Student: The target is a transcriptional repressor from Eubacteriales, possibly just one domain of it: MDSGSGFREILRHAGLKYTKQRASILKVLTESEQPVSAEQIFLELQRNGTNANLSTVYRILESLAAKGIVLKTSIGSDTKALFEMNSSVHKHRMICINCRDMTSVEGCPLEEYEKMLKDRTGFDVTGHKLEIYGYCEKCKKQNK

The starting nanobody is: EVQLVESGGGLVQAGGSLRLSCVASGIIISRRVMAWYRQPPGNERDWVATILRALKVYADSVKGRFTVSRDNAKNTLYLQMNSLEPEDTATYYCWDDRNQIWGQGTLVTVSS

This is the structural model for those sequences.
């Protein structure tokens, strides 16, 4: 009945002890609409009054990623790790090259193309990567 | 205003199946912890299943028989219950962890 009880069951089934720090990190990630860095998570925890240093945040993120609760990724040429909740939705993103704001693309635009490739070549497609870059509406107004 | 409305309960014989639905309004269920609980007659409310995006976890008593899922287009949470036993008789509740809101419940009765 208390807020955060659902995180307890998720953590327990992954073999992880429930802690306020872990639950707080999961809450930040769950509420985020795009992948975030360990630094961004740390700043949000500081704003919310959760006591954790950056190295602790990173260590927790790595353990959550190892258990499949969180996804660790990088976007573009930047090698800085970003984190997001693991999702069953096949995600493709439009990324503003100016402000780095991200918008999810509904569905998989390559599904029909991959079917065609299988039909023509016999290749058994098991995956792809797709990222779309440009200017968001806000940055388009500023940038000619 | 947040509302959760359960449906799909009823009387079923042991070994049967039911699918419960929880239609949510005022929230988007795809980005939050949602859960199913049940309250057997004369007993406390027990956790059944939790879903967070791709992650699904189940109570040991229902693992392998129950499946939690959702339809994001319909903003609806489901609980597929197979191989039902009399011990599954309970009022089943949908739970939104963020707002700490219960639905009204839907009664499931499993007869021998």
């Amino acid at each position: 009945m208390d807020s955060g009880s659902g995180f307890r069951e998720i953590l327990r089934h992954a073999g992880l002890k429930y802690t306020k720090q872990r639950a707080s990190i999961l809450k930040v990630l769950t509420e985020s609409e795009q992948p975030v860095s360990a630094e961004q998570i740390f700043l949000e925890l500081q704003r919310n009054g959760t006591n954790a240093n950056l190295s602790t945040v990173y260590r927790i993120l790595e353990s959550l990623a190892a258990k499949g609760i969180v996804l660790k990724t990088s976007i573009g040429s930047d090698t800085k790790a970003l984190f997001e909740m693991n999702s069953s939705v096949h995600k493709h993103r439009m990324i503003c090259i100016n402000c780095r704001d991200m918008t999810s693309v509904e569905g998989c635009p390559l599904e029909e193309y991959e079917k065609m490739l299988k039909d023509r070549t016999g290749f058994d497609v098991t995956g792809h990567k797709l990222e779309i870059y440009g200017y968001c509406e806000k940055c388009k107004k500023q940038n000619k | 205003e947040v509302q959760l409305v359960e449906s799909g309960g009823g009387l079923v014989q042991a070994g049967g199946s039911l699918r419960l639905s929880c239609v949510a309004s005022g929230i988007i269920i795809s980005r939050r912890v949602m859960a199913w609980y049940r309250q057997p007659p004369g007993n406390e409310r027990d956790w059944v299943a939790t879903i967070l995006r791709a992650l699904k976890v189940y109570a040991d008593s229902v693992k392998g028989r129950f499946t939690v899922s959702r339809d994001n287009a319909k903003n609806t949470l489901y609980l597929q219950m197979n191989s039902l036993e009399p011990e599954d008789t309970a009022t089943y509740y949908c739970w939104d962890d963020r707002n700490q809101i219960w639905g009204q419940g839907t009664l499931v009765t499993v007869s021998s």

Tutor: All the structures and binding outcomes here come from computation, not measurement.

Student: Numbering sequentially along each chain, what happens with Arg31Met in the binder's CDR1, Tyr58Ser in CDR2 and Arg98Tyr in CDR3?

Tutor: The starting design has no reliable placement on the target, so the old residues have no known partners. The variant is predicted to bind worse. Its placement is also uncertain, leaving no contacts to explain why. The starting design remains our reference, the best so far.

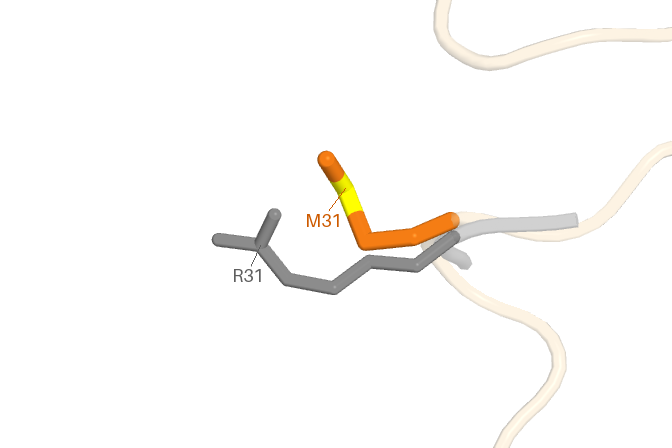
Arg31Met is shown with the old side chain in gray and the new in orange; target residues, blue in the close-ups, are too distant to appear here. Throughout, dashed lines are the polar contacts of just the one model drawn; only those that persist from model to model count as bonds in the text.

Student: What about Val33Tyr in CDR1, paired with Arg98Tyr?

Tutor: Neither original residue has an established contact. Predicted binding is weaker, and the pose stays unresolved. Both variants so far contain Arg98Tyr, but neither isolates it.

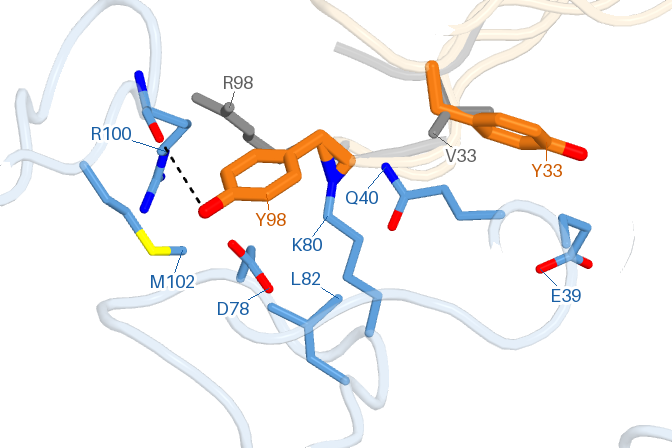
Val33Tyr and Arg98Tyr are shown with target residues including Glu39, Gln40, Asp78 and Lys80.

Student: And Arg31Tyr by itself?

Tutor: Arg31 has no defined partner in the reference. This variant scores below it, again without a dependable pose. Arginine's charge or flexible reach may matter here, though no contact confirms that.

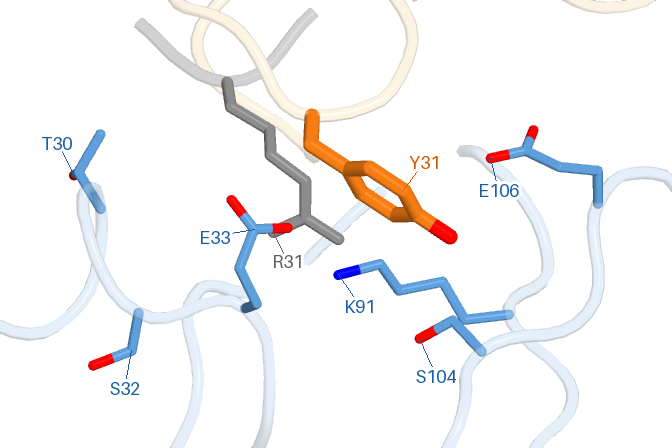
Arg31Tyr is shown near target Thr30, Ser32, Glu33 and Lys91.

Student: Suppose we add positive charge with Leu52Arg in CDR2 and Asp97Arg in CDR3?

Tutor: What Leu52 and Asp97 touch is unknown at this stage. The pair is predicted to diminish binding. One substitution charges a hydrophobic position and the other reverses a charge, but with no settled pose I can't blame either.

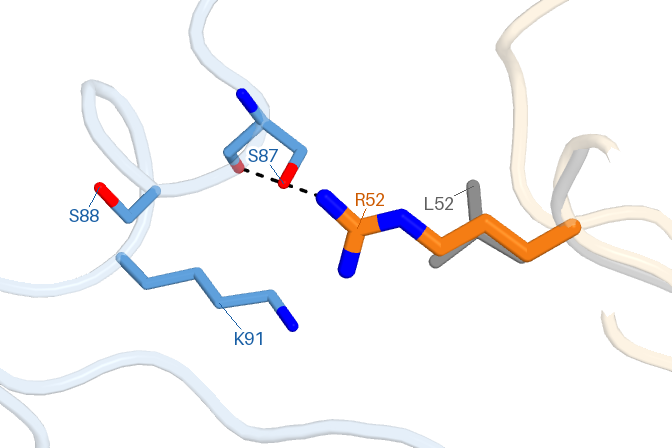
Leu52Arg is shown with target Ser87, Ser88 and Lys91.

Student: How about Arg53Met in CDR2, with Asp97His and Gln100Asp in CDR3?

Tutor: These three also begin without assignable contacts. The variant is predicted to bind worse. Its position on the target remains doubtful, and the result speaks only for the combination.

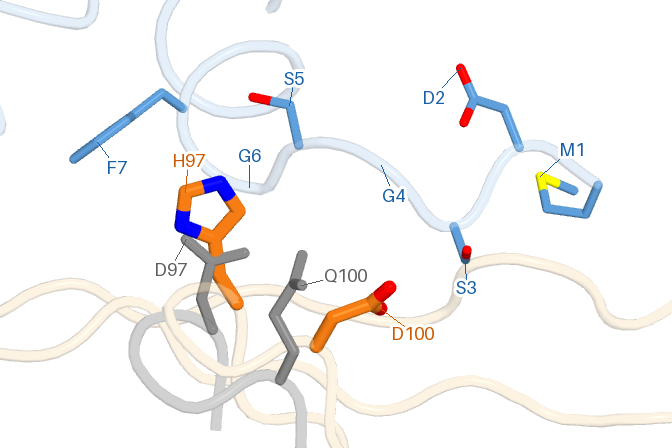
Asp97His and Gln100Asp are shown beside target residues Met1 through Phe7.

Student: What does the conservative substitution Arg98Lys do?

Tutor: Arg98 has no trustworthy contact to lose. Predicted binding is about the same, so the reference stands. Lys98 just grazes Glu31 in a target helix, and keeping the positive charge may be why the exchange is tolerated.

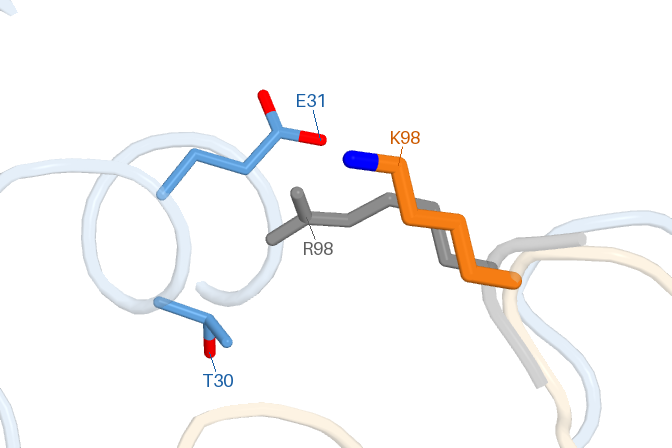
Arg98Lys is shown near target Thr30 and Glu31.

Student: And Ala54Gln in CDR2?

Tutor: Ala54 likewise lacks an identified partner. The variant scores roughly level with the reference and is not kept. The longer, polar side chain brings no clear pose.

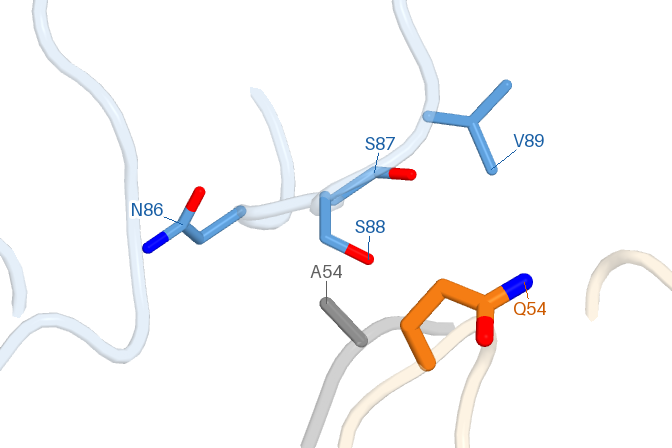
Ala54Gln is shown beside target Asn86, Ser87, Ser88 and Val89.

Student: What about its neighbor, with Leu55Thr?

Tutor: Leu55 cannot be placed against the target with confidence. With threonine, the modelled interface improves, and this becomes the reference. Thr55 rests against Ile10 in the target's N-terminal helix. Its shorter, branched side chain plausibly fits better there while still offering a methyl group for hydrophobic contact.

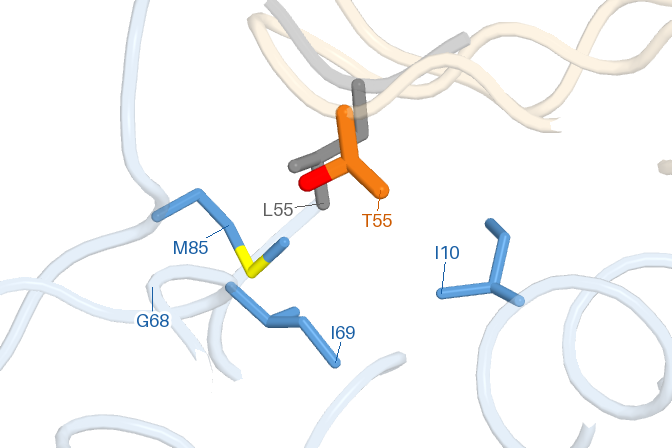
Leu55Thr is shown with target Ile10, Gly68, Ile69 and Met85.

Student: From there, what happens with Arg32Pro in CDR1, Lys56Arg in CDR2 and Asp97Ala in CDR3?

Tutor: Arg32 brushes target Thr30, Lys56 has no consistent partner, and Asp97 hydrogen-bonds to the backbone of target Gly6. The modelled interface deteriorates sharply. The pose becomes uncertain again. Alanine's side chain cannot accept that hydrogen bond, and proline may distort CDR1, so either could contribute.

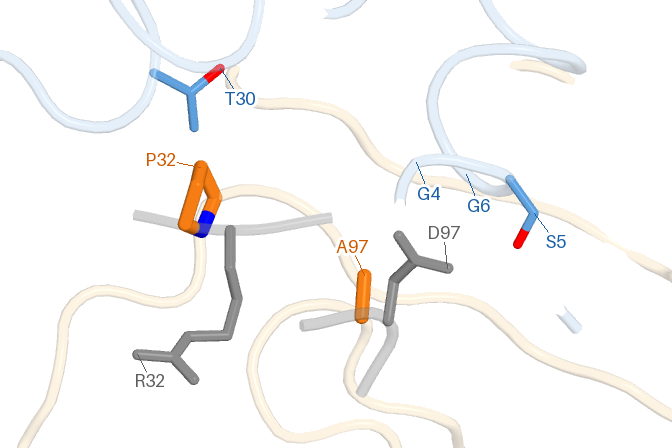
Asp97Ala and Arg32Pro are shown with target Gly4, Ser5, Gly6 and Thr30.

Student: And Ser30Arg in CDR1 together with Gln100Asp?

Tutor: Ser30 makes no lasting contact, while Gln100 only skims target Met1, Asp2 and Ser3. The pair is predicted to boost binding, and both are carried forward. Arg30 forms a salt bridge with target Glu33, despite the like charge of target Lys91 nearby, and Asp100 lies against Met1. Elsewhere, binder Trp95 gains packing on target Gly6, while binder Arg53 and Asp97 gain hydrogen bonds to the backbones of target Ser32 and Gly4, respectively. The salt bridge is an appealing explanation, but the two effects aren't separated.

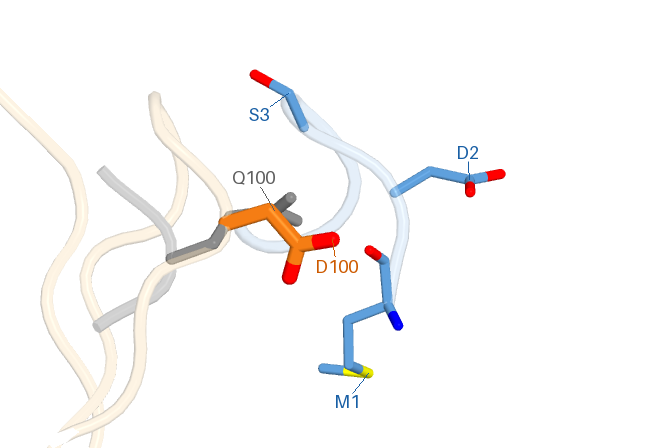
Gln100Asp is shown beside target Met1, Asp2 and Ser3.

Student: What if we make Arg31His and Asp100Ile?

Tutor: In the reference, Arg31 also forms a salt bridge with target Glu33, and Asp100 sits against target Met1. Predicted binding is much weaker. No convincing pose survives. Histidine is shorter and mostly neutral, so it probably cannot replace arginine, which fits the earlier methionine and tyrosine results at this position. Ile100 may share the responsibility.

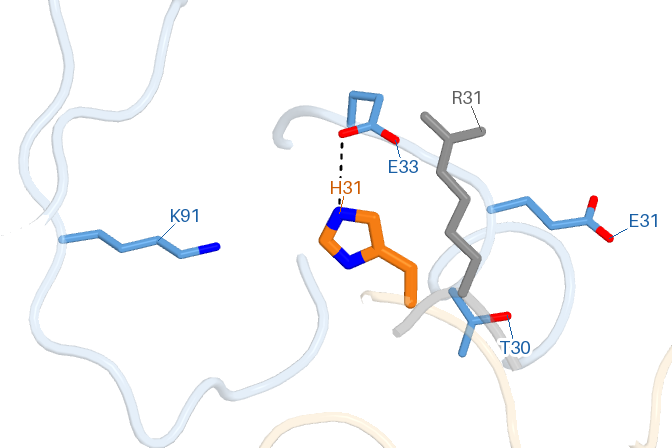
Arg31His is shown with target Thr30, Glu31, Glu33 and Lys91.

Student: How does Val33Leu fare alone?

Tutor: Val33 packs against Gly6 and Phe7 in the target's N-terminal helix. The variant scores below the reference. Leu33 keeps those partners, but binder Trp47 and Tyr58 lose their contacts with target His13, and binder Arg53 loses its hydrogen bond to target Ser32. Binder Arg31 picks up that backbone partner, though it also comes near the positive target Lys91. In this setting, the larger side chain may nudge the binder out of position.

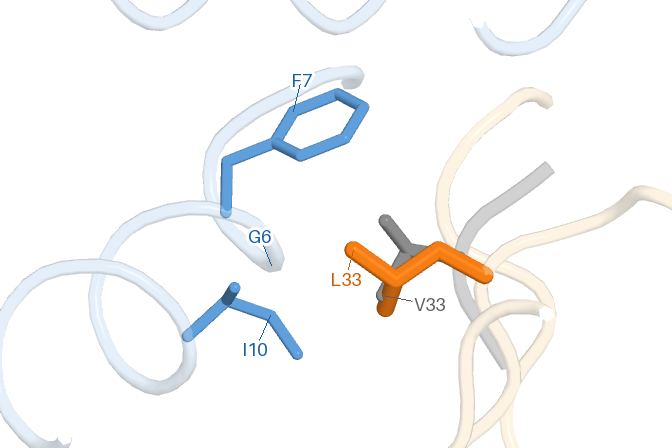
Val33Leu is shown with target Gly6, Phe7 and Ile10.

Student: What about Arg30Thr with Val57Gln in CDR2?

Tutor: Arg30 pairs with target Glu33 near Lys91, and Val57 lies against Glu9 and His13 on the target helix. This variant is predicted to bind far worse. Its placement is no longer reliable. Threonine cannot make the salt bridge, and glutamine replaces a compact hydrophobic group with a flexible polar one; either could be costly.

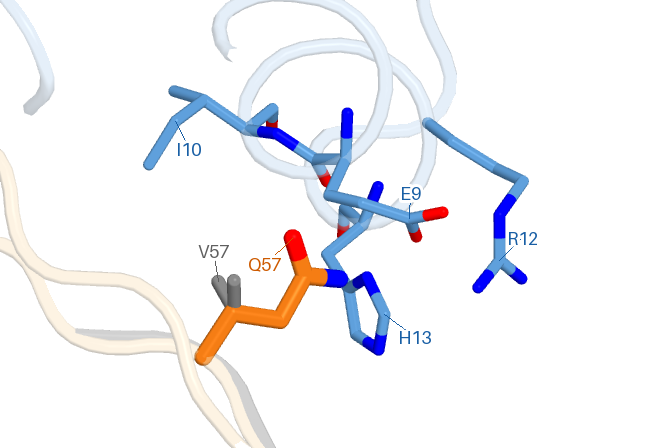
Val57Gln is shown with target Glu9, Ile10, Arg12 and His13.

Student: And Arg53Met on its own?

Tutor: Arg53 hydrogen-bonds to the backbone of target Thr30 and Ser32 and leans on Met85, in a target strand. The variant scores above the reference and replaces it. Met53 packs against target Met85 and Ser87. Binder Arg31 now hydrogen-bonds to the backbone of target Leu29, Thr30 and Ser32, although it loses its salt bridge with Glu33, and binder Arg98 loses one with target Glu31.

Methionine probably suits the hydrophobic Met85 while freeing those backbone groups for Arg31. Its earlier appearance, in a variant with weaker predicted binding, came on a different reference and alongside the loss of Asp97.

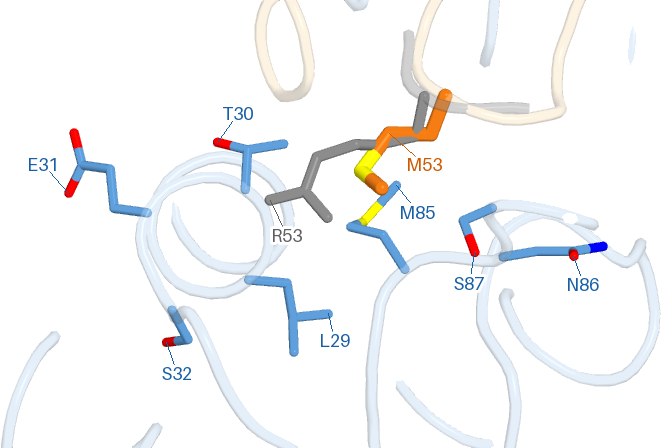
Arg53Met is shown with target residues including Thr30, Ser32, Met85 and Ser87.

Student: What happens with Arg32His, Val33Leu and Leu52Val together?

Tutor: Arg32 has no persistent partner here. Val33 touches target Gly6, Phe7 and Ile10, and Leu52 touches target Phe7, Ile10, Thr30 and Met85. Predicted binding is stronger, so all three are kept. His32 has no regular contact either, Leu33 packs on Gly6 and Phe7, and Val52 retains Ile10 and Met85. Binder Asp97 no longer packs against Gly6.

The contacts alone don't explain the gain. Since Val33Leu by itself diminished predicted binding, shrinking position 52 may make room for it, but His32 or the previously adopted Met53 could also matter.

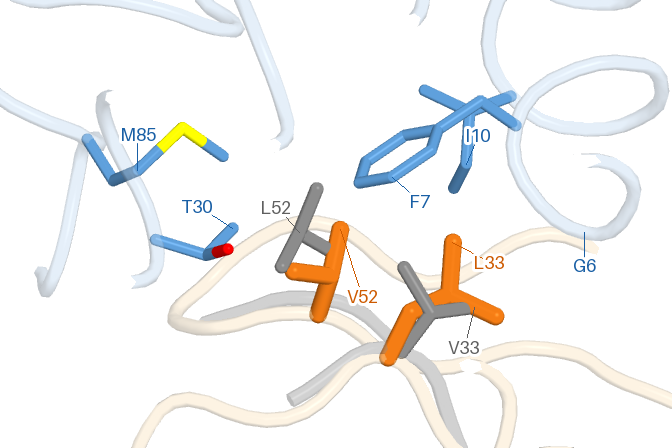
Leu52Val and Val33Leu are shown with target Gly6, Phe7, Ile10, Thr30 and Met85.

Student: Which design is best overall?

Tutor: That last variant, which is predicted to bind far better than the start and has a confidently modelled interface. It carries Ser30Arg, Arg32His, Val33Leu, Leu52Val, Arg53Met, Leu55Thr and Gln100Asp: EVQLVESGGGLVQAGGSLRLSCVASGIIIRRHLMAWYRQPPGNERDWVATIVMATKVYADSVKGRFTVSRDNAKNTLYLQMNSLEPEDTATYYCWDDRNDIWGQGTLVTVSS

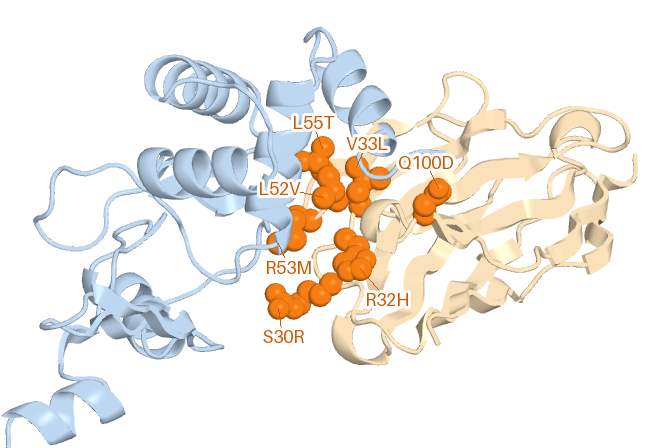
The final complex shows the target in pale blue and the binder in pale orange, with side chains that differ from the start as orange spheres.

Student: So what does this target want from a binder?

Tutor: The predictions favor modestly sized, largely hydrophobic side chains against the target's N-terminal helix. Binder Leu33 covers Gly6 and Phe7, while Thr50, Val52, Thr55 and Val57 gather around Ile10, and Trp47 and Tyr58 meet His13. Beside them, uncharged Met53 suits target Met85, and Ala54 makes a backbone hydrogen bond with target Asn86.

In CDR1 they favor arginines: Arg30 for a salt bridge to target Glu33, and Arg31 for hydrogen bonds to the backbone of target Leu29, Thr30 and Ser32. In CDR3, Asp97 accepts hydrogen bonds from the target backbone at Gly4 through Gly6, and Arg98 bonds to the backbone of target Thr30. Binder Tyr37, Trp95, Asp100 and Trp102 surround target Met1.

The predictions argue against replacing Arg31 or enlarging position 33 with nothing else changed. They also caution against losing Asp97, Arg30 or Val57, or introducing Pro32, Arg52 or Tyr98, although those substitutions appear only in combinations.